# Shaping an antibody interface with Bartonella TrbH

The starting design is an antibody Fv that sits across the β-strands of its target, the conjugal transfer protein TrbH from Bartonella. Every structure and outcome here is computed, and none comes from a binding measurement.

Target sequence: MLKYLLLPPLVLTAGCVSMNGNSSSYVDQNVTTNAAKLIANDFVRNLKKPLPPATTTLIIKKNNTADNFTPLFIDLLRRNGYNVIYTDQPQKQQNMGVTLTYRIAPMDKGIMSVVYYDEAGATRYYIRTYNR

Starting design: VH: QVQLVQSGAEVKKPGASVKVSCKASGYNPYKSFLHWVRQAPGQGLEWMGYINIILDVIKYHQNFKDRVTMTRDTSISTAYMELSRLRSDDTAVYYCARARIKRGLVSEFDYWGQGTTVTVSS VL: DIVMSQSPSSLSASVGDRVTITCKSSQSLYSSRNKINLLAWYQQKPGKSPKLLIYWASTRASGVPDRFSGSGSGTDFTLTISSLQPEDFATYYCQQNLNGFTFGQGTKLEIK

Here is the predicted structure of the unmutated complex.
Amino acid sequence: MLKYLLLPPLVLTAGCVSMNGNSSSYVDQNVTTNAAKLIANDFVRNLKKPLPPATTTLIIKKNNTADNFTPLFIDLLRRNGYNVIYTDQPQKQQNMGVTLTYRIAPMDKGIMSVVYYDEAGATRYYIRTYNR
Amino acid sequence: QVQLVQSGAEVKKPGASVKVSCKASGYNPYKSFLHWVRQAPGQGLEWMGYINIILDVIKYHQNFKDRVTMTRDTSISTAYMELSRLRSDDTAVYYCARARIKRGLVSEFDYWGQGTTVTVSS
Amino acid sequence: DIVMSQSPSSLSASVGDRVTITCKSSQSLYSSRNKINLLAWYQQKPGKSPKLLIYWASTRASGVPDRFSGSGSGTDFTLTISSLQPEDFATYYCQQNLNGFTFGQGTKLEIK
């Protein structure tokens, strides 16, 4: 079941904002375990073709805030054959793999998710909505 | 129909800040980015950065990253661009423009706001 | 930044003429995964916002007359207007959409 919340804009931006506007990963605190499972499976299904597990190391930045999604997503990625580096210093690992950034946020009628990464000189996005 | 409606003209002194708004309507904002582009008098177009209003995904051009802040208010479907420490060479028309995600990439700018003239003079 | 160079910077032409404008990028704009060139063309009239003409190097945007066409691949691109109309006198910009969304300097098309 996906739960619908309006996000206050300042709360989301204040928790993750850098001075240069580069966003960090964010998972809304109201994401349920069931929503997290759906989103994580969907991300993995849609990442396999552009980022083949056999040749891809993924880098995920550690977040000081616990959430229902990140541990599940890392476990699911590893079970699908990815080497996953989970680090608080992703810039020290940048030559070893592809950094994934994701955001899971409420919208008017559901949840919106994005995962994105840089590849071959471009930023590539996978965005999905989960309506109620 | 897609509409991007920007705030009105501004006159500022050097050292001040300006905050331009762009109200978006007539489309689903979820897979769209709002870009900011400026054009000095008689000059070409200069990309400044983008924001997704819902996800708060932001990217700045490196020439502006120390002076620009892009924010949004999802309740009124509005994006903002604030440029600080203004100089006379920041005098320009500032545009917002929409780009969709196509094939996983941020695409071309298919709709533009009317522009906001910002004049920086002593 | 990917540098975009347009030529000519200006030109004069008469109604009915065929016009070509070129755009060169400092690196390839071809996406092998998507098999597209990430280049767009815009038209801007004085005092107005830019208007999208062409995307993916050769795809005409909705509502754009078929006298406008784009061609090219990799680093070299061309906008062609096959028979100029009075409303086509404007400034034209190319733009790369691969990374950083930089524009060419513009080509001003004036009536002769």

Residues are numbered sequentially along each chain, not by an antibody numbering scheme.

Heavy Y30, K31, I54 and L55 cover a largely hydrophobic patch formed by target M107, M112, V114, I127 and T129. Nearby, heavy F33, V57, I101 and V106 surround target Y125, which also makes a hydrogen bond with heavy Y50 and a backbone-to-backbone one with heavy G104. The light chain meets a charged region, where light R33 forms a salt bridge with target E119 and light N34 hydrogen-bonds to target R124. This design is the first lead, and each candidate is built from and compared with the current lead.

## Candidate 1

Heavy CDR-H2 takes two mutations, L to E at position 55 and K to H at position 59. Computed binding goes down sharply.

Heavy L55 lies against target M112, V114 and I127, while heavy K59 only grazes target G21 and T123. The candidate has no reliable placement on the target. Burying a carboxylate among hydrophobic side chains is a plausible cause, although the two mutations are not tested apart.

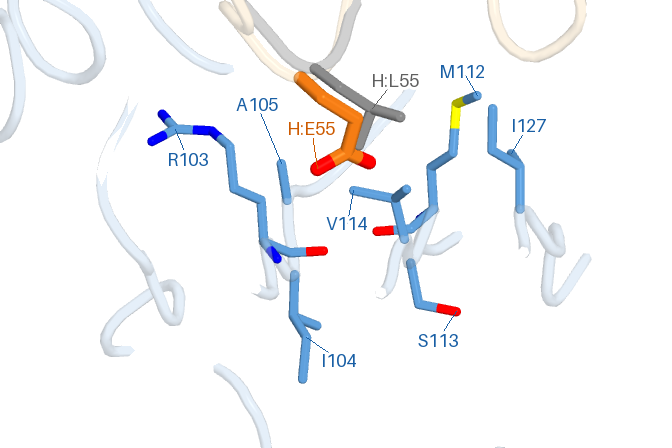
Heavy L to E at position 55 is overlaid on the lead's pose, with the old side chain gray, the new one orange and target residues, including M112, V114 and I127, blue. Each close-up shows one of several predicted models, with close polar atoms joined by dashes; the description keeps to bonds found in a majority of the models.

## Candidate 2

The heavy chain changes from Y to L at position 50 in CDR-H2 and from V to Y at position 106 in CDR-H3. This candidate ranks far worse.

Both original residues contact target Y125. Leucine cannot supply the hydrogen bond of a tyrosine side chain, and a ring in place of valine may crowd the site. Both explanations are inferences, since the new complex is too uncertain to inspect.

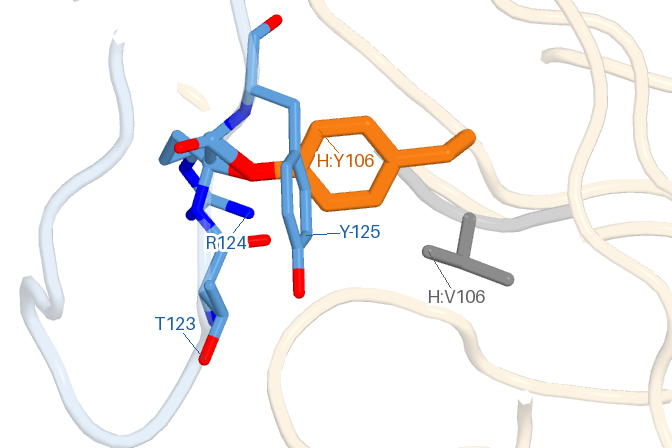
Heavy V to Y at position 106 appears beside target T123, R124 and Y125.

## Candidate 3

R to D at heavy position 100 is paired with R to Y at light position 33. Computed binding is essentially unchanged, and the lead stays.

Heavy position 100, in CDR-H3, makes no lasting target contact in either form. In CDR-L1, light Y33 gives up the salt bridge to target E119 and rests against target K49, P50 and R124 in a shifted pose. It also removes a positive charge near target R124, so gains and losses may cancel.

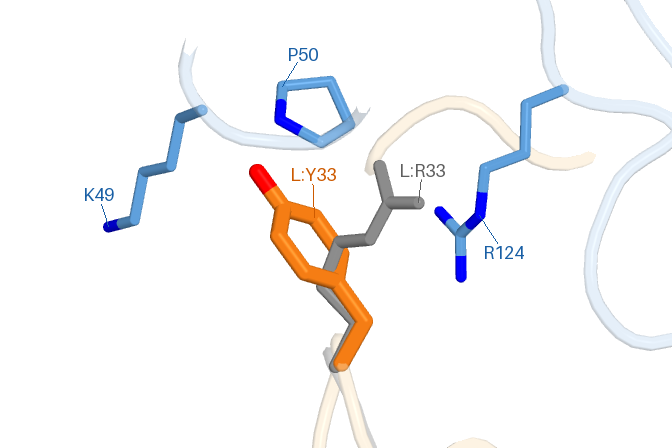
Light R to Y at position 33 is shown with target K49, P50 and R124, the old binder overlaid on the new pose.

## Candidate 4

This candidate carries L to Y at heavy position 55 and R to T at heavy position 103. The pair is expected to hurt.

Heavy position 103 only brushes target R124, before and after. Heavy Y55 keeps leucine's hydrophobic partners and its backbone hydrogen bond to target R103, but the binder moves. Heavy K31 leaves target I127 and heavy I54 leaves target M112, while light N99 reaches target G121. The larger ring may fit only at its neighbors' expense.

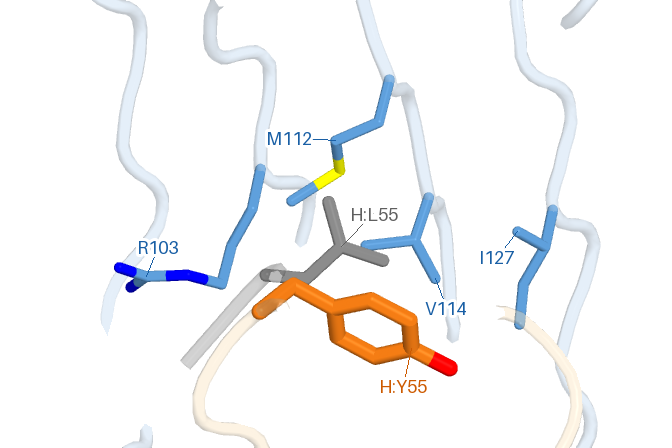
Heavy L to Y at position 55 is drawn among target R103, M112, V114 and I127.

## Candidate 5

The heavy mutations are N to I at position 52 and G to W at position 104. Together they are predicted to destabilize the complex severely.

Heavy I52 touches target Y125, whereas asparagine has no steady partner. Heavy W104 spreads over target P50, Y117 and R124 through Y126, but loses glycine's backbone hydrogen bond. The pose shifts, separating heavy Y30 from target T129, heavy L55 from target I127 and light N34 from target R124. The added packing apparently cannot repay these losses.

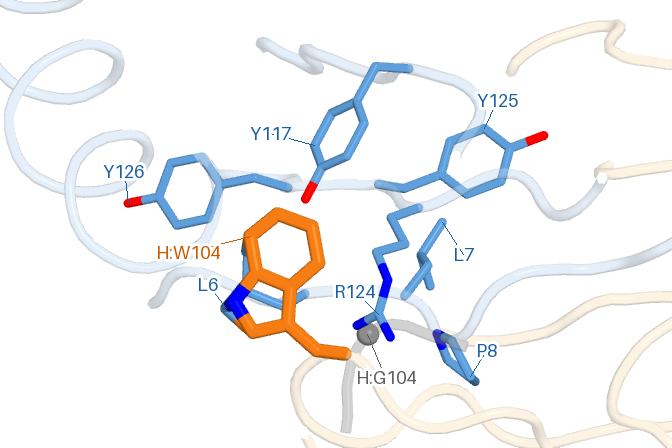
Heavy G to W at position 104 appears with target Y117, R124, Y125 and Y126.

## Candidate 6

F to W at heavy position 33 accompanies R to K at light position 33. The result ranks far worse.

Heavy F33, in CDR-H1, leans on target Y125, and light R33 bridges to target E119. Tryptophan may be too large, or lysine too short to reproduce arginine's contacts. With no dependable pose for the candidate, the cause remains open.

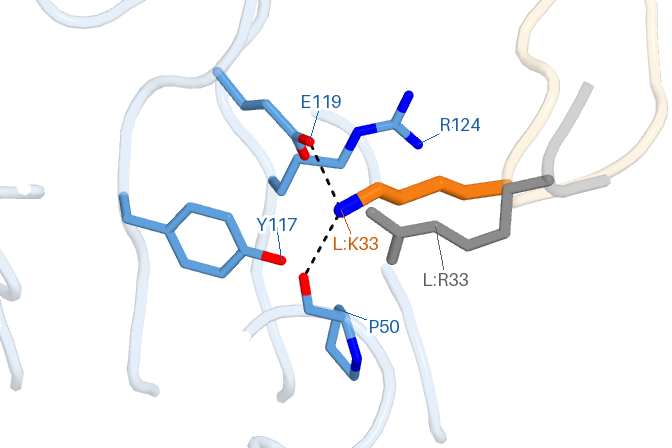
Light R to K at position 33 is shown near target P50, Y117, E119 and R124.

## Candidate 7

The heavy chain takes Y to R at position 30 and G to Q at position 104. Computed binding goes up, and both mutations enter the current lead.

Heavy R30 keeps tyrosine's contacts with target M107, M112 and T129, as arginine's long aliphatic stem allows. Heavy Q104 preserves the backbone hydrogen bond with target Y125 and adds packing against it. Heavy L55 also gains target S113. Extra contact around an intact hydrogen bond may explain the gain, but neither mutation can be credited alone.

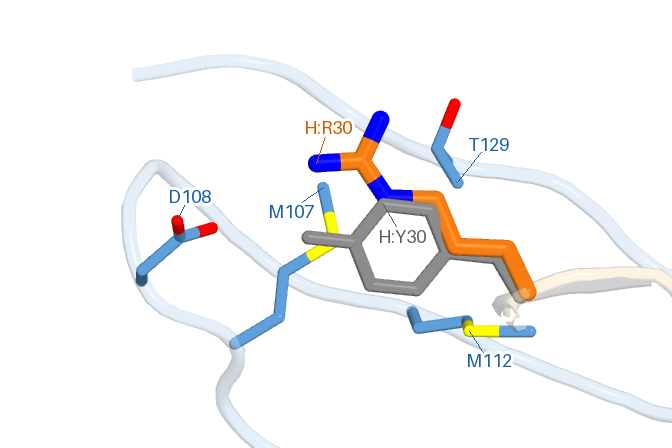
Heavy Y to R at position 30 appears beside target M107, D108, M112 and T129.

## Candidate 8

The single mutation is V to W at heavy position 57. It is expected to hurt badly.

In the current lead, this CDR-H2 valine sits against target Y116. With tryptophan, no credible binding arrangement emerges, which suggests that the space suits a small hydrophobic group and cannot hold an indole.

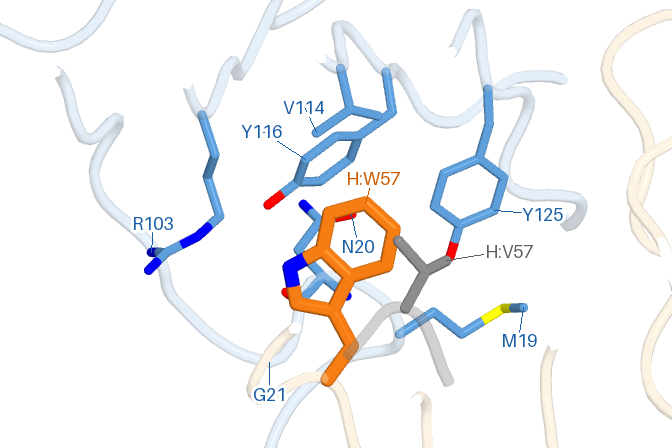
Heavy V to W at position 57 is drawn with target V114, Y116 and Y125.

## Candidate 9

Here the change is Q to V at heavy position 104. Computed binding falls steeply.

Glutamine both hydrogen-bonds through its backbone to target Y125 and packs against it, whereas the valine candidate cannot be placed with confidence. Valine branches at its β-carbon, and bulk so near the main chain may obstruct the approach of the two backbones.

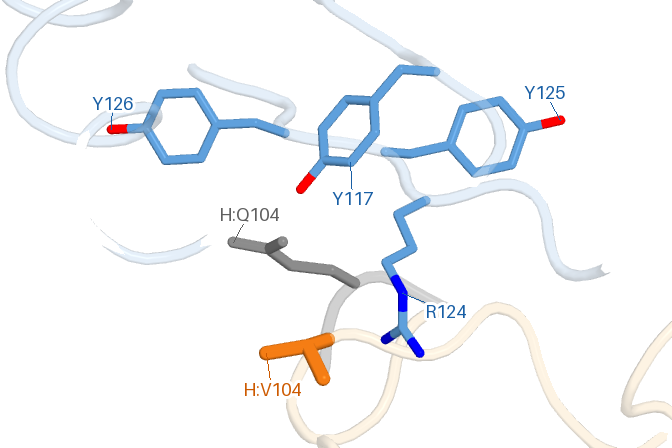
Heavy Q to V at position 104 is overlaid on the lead's pose near target R124, Y125 and Y126.

## Candidate 10

Q to I at heavy position 104 is combined with R to F at light position 33. The pair is predicted to destabilize the complex greatly.

No trustworthy structure results. Isoleucine is β-branched like valine and may similarly disturb the backbone bond to target Y125. Phenylalanine cannot form the salt bridge to target E119, but candidate 3 tolerates that loss, making the heavy mutation the likelier cause.

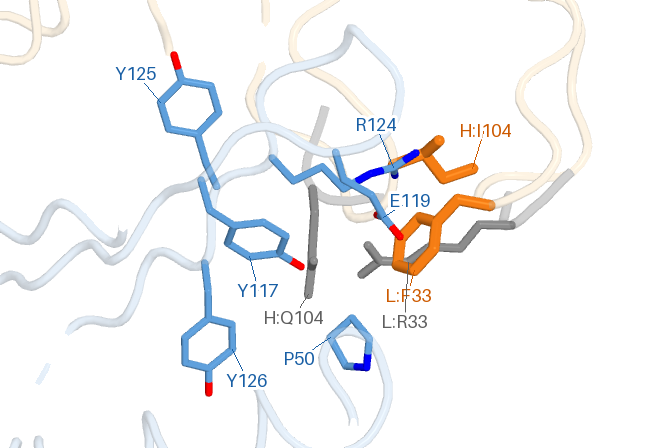
Light R to F at position 33 and heavy Q to I at position 104 are overlaid on the lead's pose with target P50, E119, R124 and Y125.

## Candidate 11

L to Y at heavy position 55 now appears alone. It ranks worse than the current lead.

Tyrosine again retains leucine's contacts, and again the binder shifts. Heavy V57 gains target Y125, but heavy R30 loses target M112 and T129, and heavy I54 loses target M112. This isolates the tyrosine's cost and supports the inference that its bulk displaces neighboring residues.

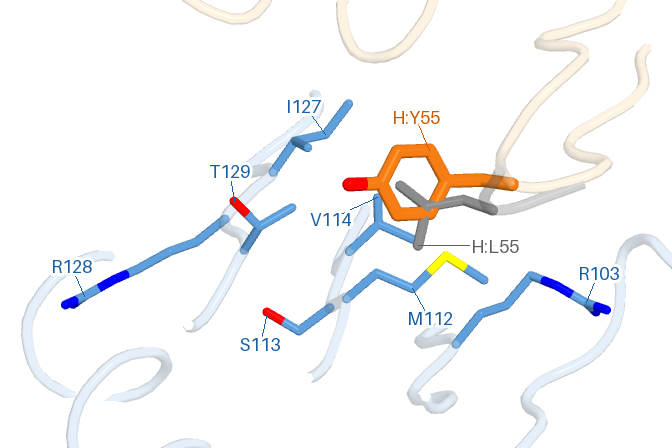
Heavy L to Y at position 55 is shown among target M112, S113, V114 and I127.

## Candidate 12

CDR-H3 changes from I to V at heavy position 101. The mutation is expected to help and is carried forward.

Isoleucine presses on target Y125, while valine, one carbon smaller, only skims target Y125 and I127. Elsewhere, heavy D56 gains a salt bridge to target R103. The trimming may let the loops settle more comfortably, though the local contacts alone do not explain the gain.

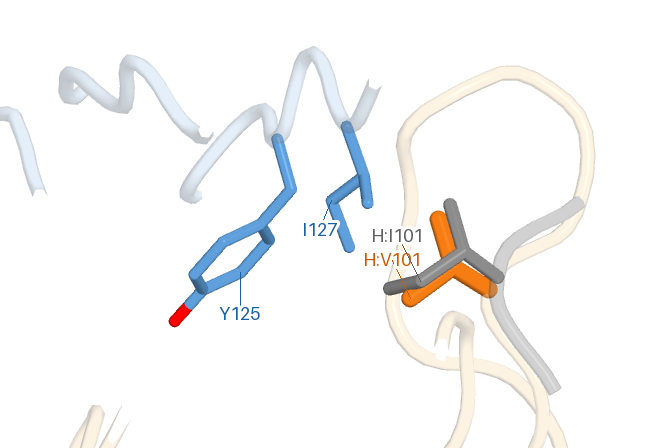
Heavy I to V at position 101 appears with target Y125 and I127.

## Candidate 13

N to Y at heavy position 52 comes with S to D at light position 31. The pair is predicted to stabilize the complex, and both join the current lead.

Heavy Y52 reaches target I127 from a previously unengaged position. Light D31 turns serine's marginal contact with target R124 into a salt bridge. As the pose adjusts, heavy I54 gains target M107, heavy K31 and L55 release target I127, and the heavy D56 salt bridge disappears. Both new side chains complement their partners, but their separate contributions are unknown.

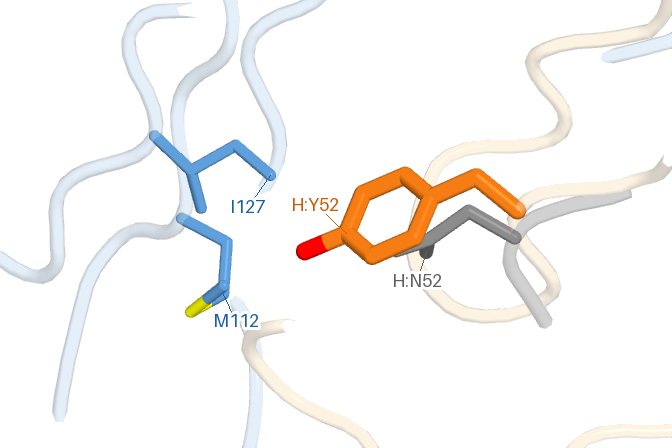
Heavy N to Y at position 52 is drawn beside target M112 and I127.

## Candidate 14

The heavy chain takes K to I at position 59 and L to T at position 105. Computed binding goes far down.

In the current lead, heavy K59 hydrogen-bonds to target T123, and heavy L105 lies along target R124. Isoleucine has no polar side-chain group, and threonine offers less hydrophobic surface. Either loss could matter, and the candidate's pose is too uncertain to distinguish them.

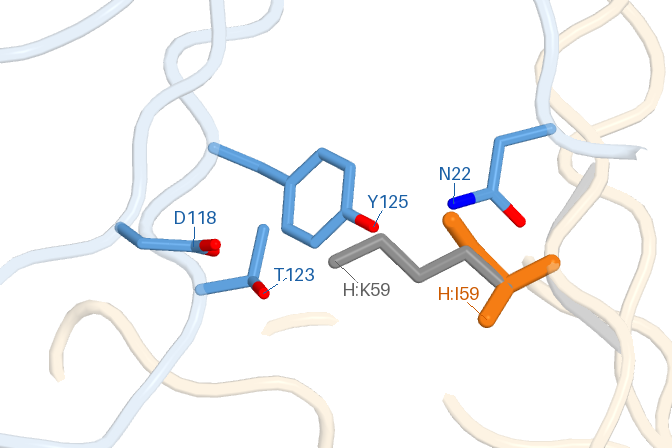
Heavy K to I at position 59 is overlaid on the lead's pose near target N22, D118, T123 and Y125.

## Candidate 15

The heavy mutations are R to T at position 30 and Q to G at position 104. The candidate ranks about level with the current lead, which is retained.

Heavy T30 touches target M112 as arginine does. Heavy G104 loses glutamine's packing on target Y125 but keeps the backbone hydrogen bond. In this setting, that bond appears more important than the side chain.

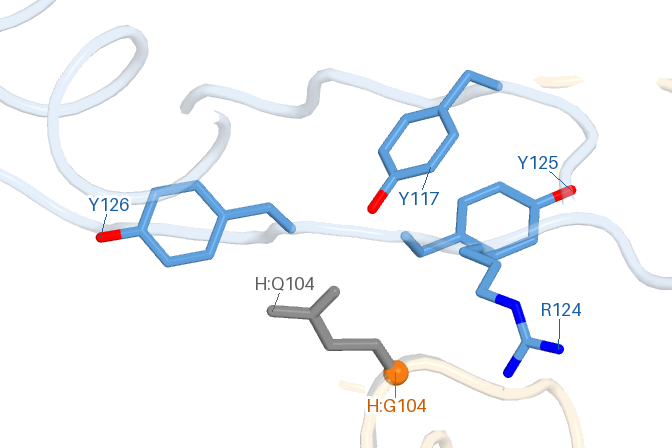
Heavy Q to G at position 104 is shown with target Y117, R124, Y125 and Y126.

## The final design and what the target favors

Candidate 13 is the best overall, ranking far better than the start, with a confidently predicted interface. It carries heavy R30, Y52, V101 and Q104, together with light D31.

Final design: VH: QVQLVQSGAEVKKPGASVKVSCKASGYNPRKSFLHWVRQAPGQGLEWMGYIYIILDVIKYHQNFKDRVTMTRDTSISTAYMELSRLRSDDTAVYYCARARVKRQLVSEFDYWGQGTTVTVSS VL: DIVMSQSPSSLSASVGDRVTITCKSSQSLYDSRNKINLLAWYQQKPGKSPKLLIYWASTRASGVPDRFSGSGSGTDFTLTISSLQPEDFATYYCQQNLNGFTFGQGTKLEIK

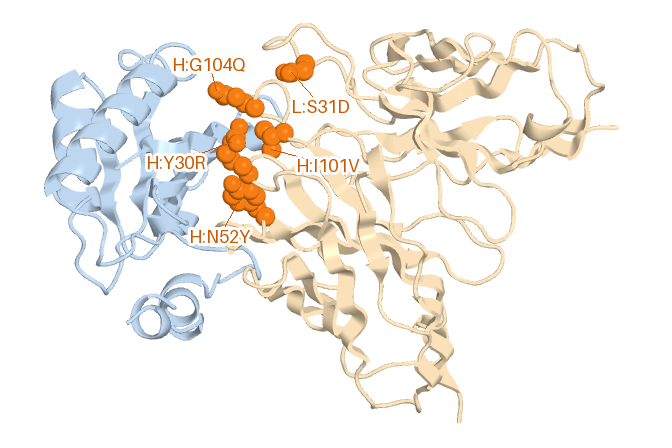
The final complex shows the target in pale blue and the binder in pale orange, with side chains that differ from the start as orange spheres.

The predictions favor a close but uncrowded fit around target Y125. Heavy F33 and V106 provide packing, heavy Y50 supplies a hydrogen bond, and valine is preferred to isoleucine at heavy position 101. Glycine or glutamine at heavy position 104 preserves the backbone hydrogen bond.

On the hydrophobic strand surface, the best-ranked arrangement places heavy I54 and L55 over target M112, a compact heavy V57 against target Y116 and an aromatic heavy Y52 on target I127. At the polar edge, it pairs acidic light D31 with target R124, basic light R33 with target E119 and heavy K59 with target T123, although the E119 salt bridge appears replaceable.

The predictions argue most directly against tyrosine at heavy position 55, tryptophan at heavy position 57 and valine at heavy position 104. Paired mutations also caution, less conclusively, against charge at heavy position 55, isoleucine at heavy position 104 and bulkier rings around target Y125.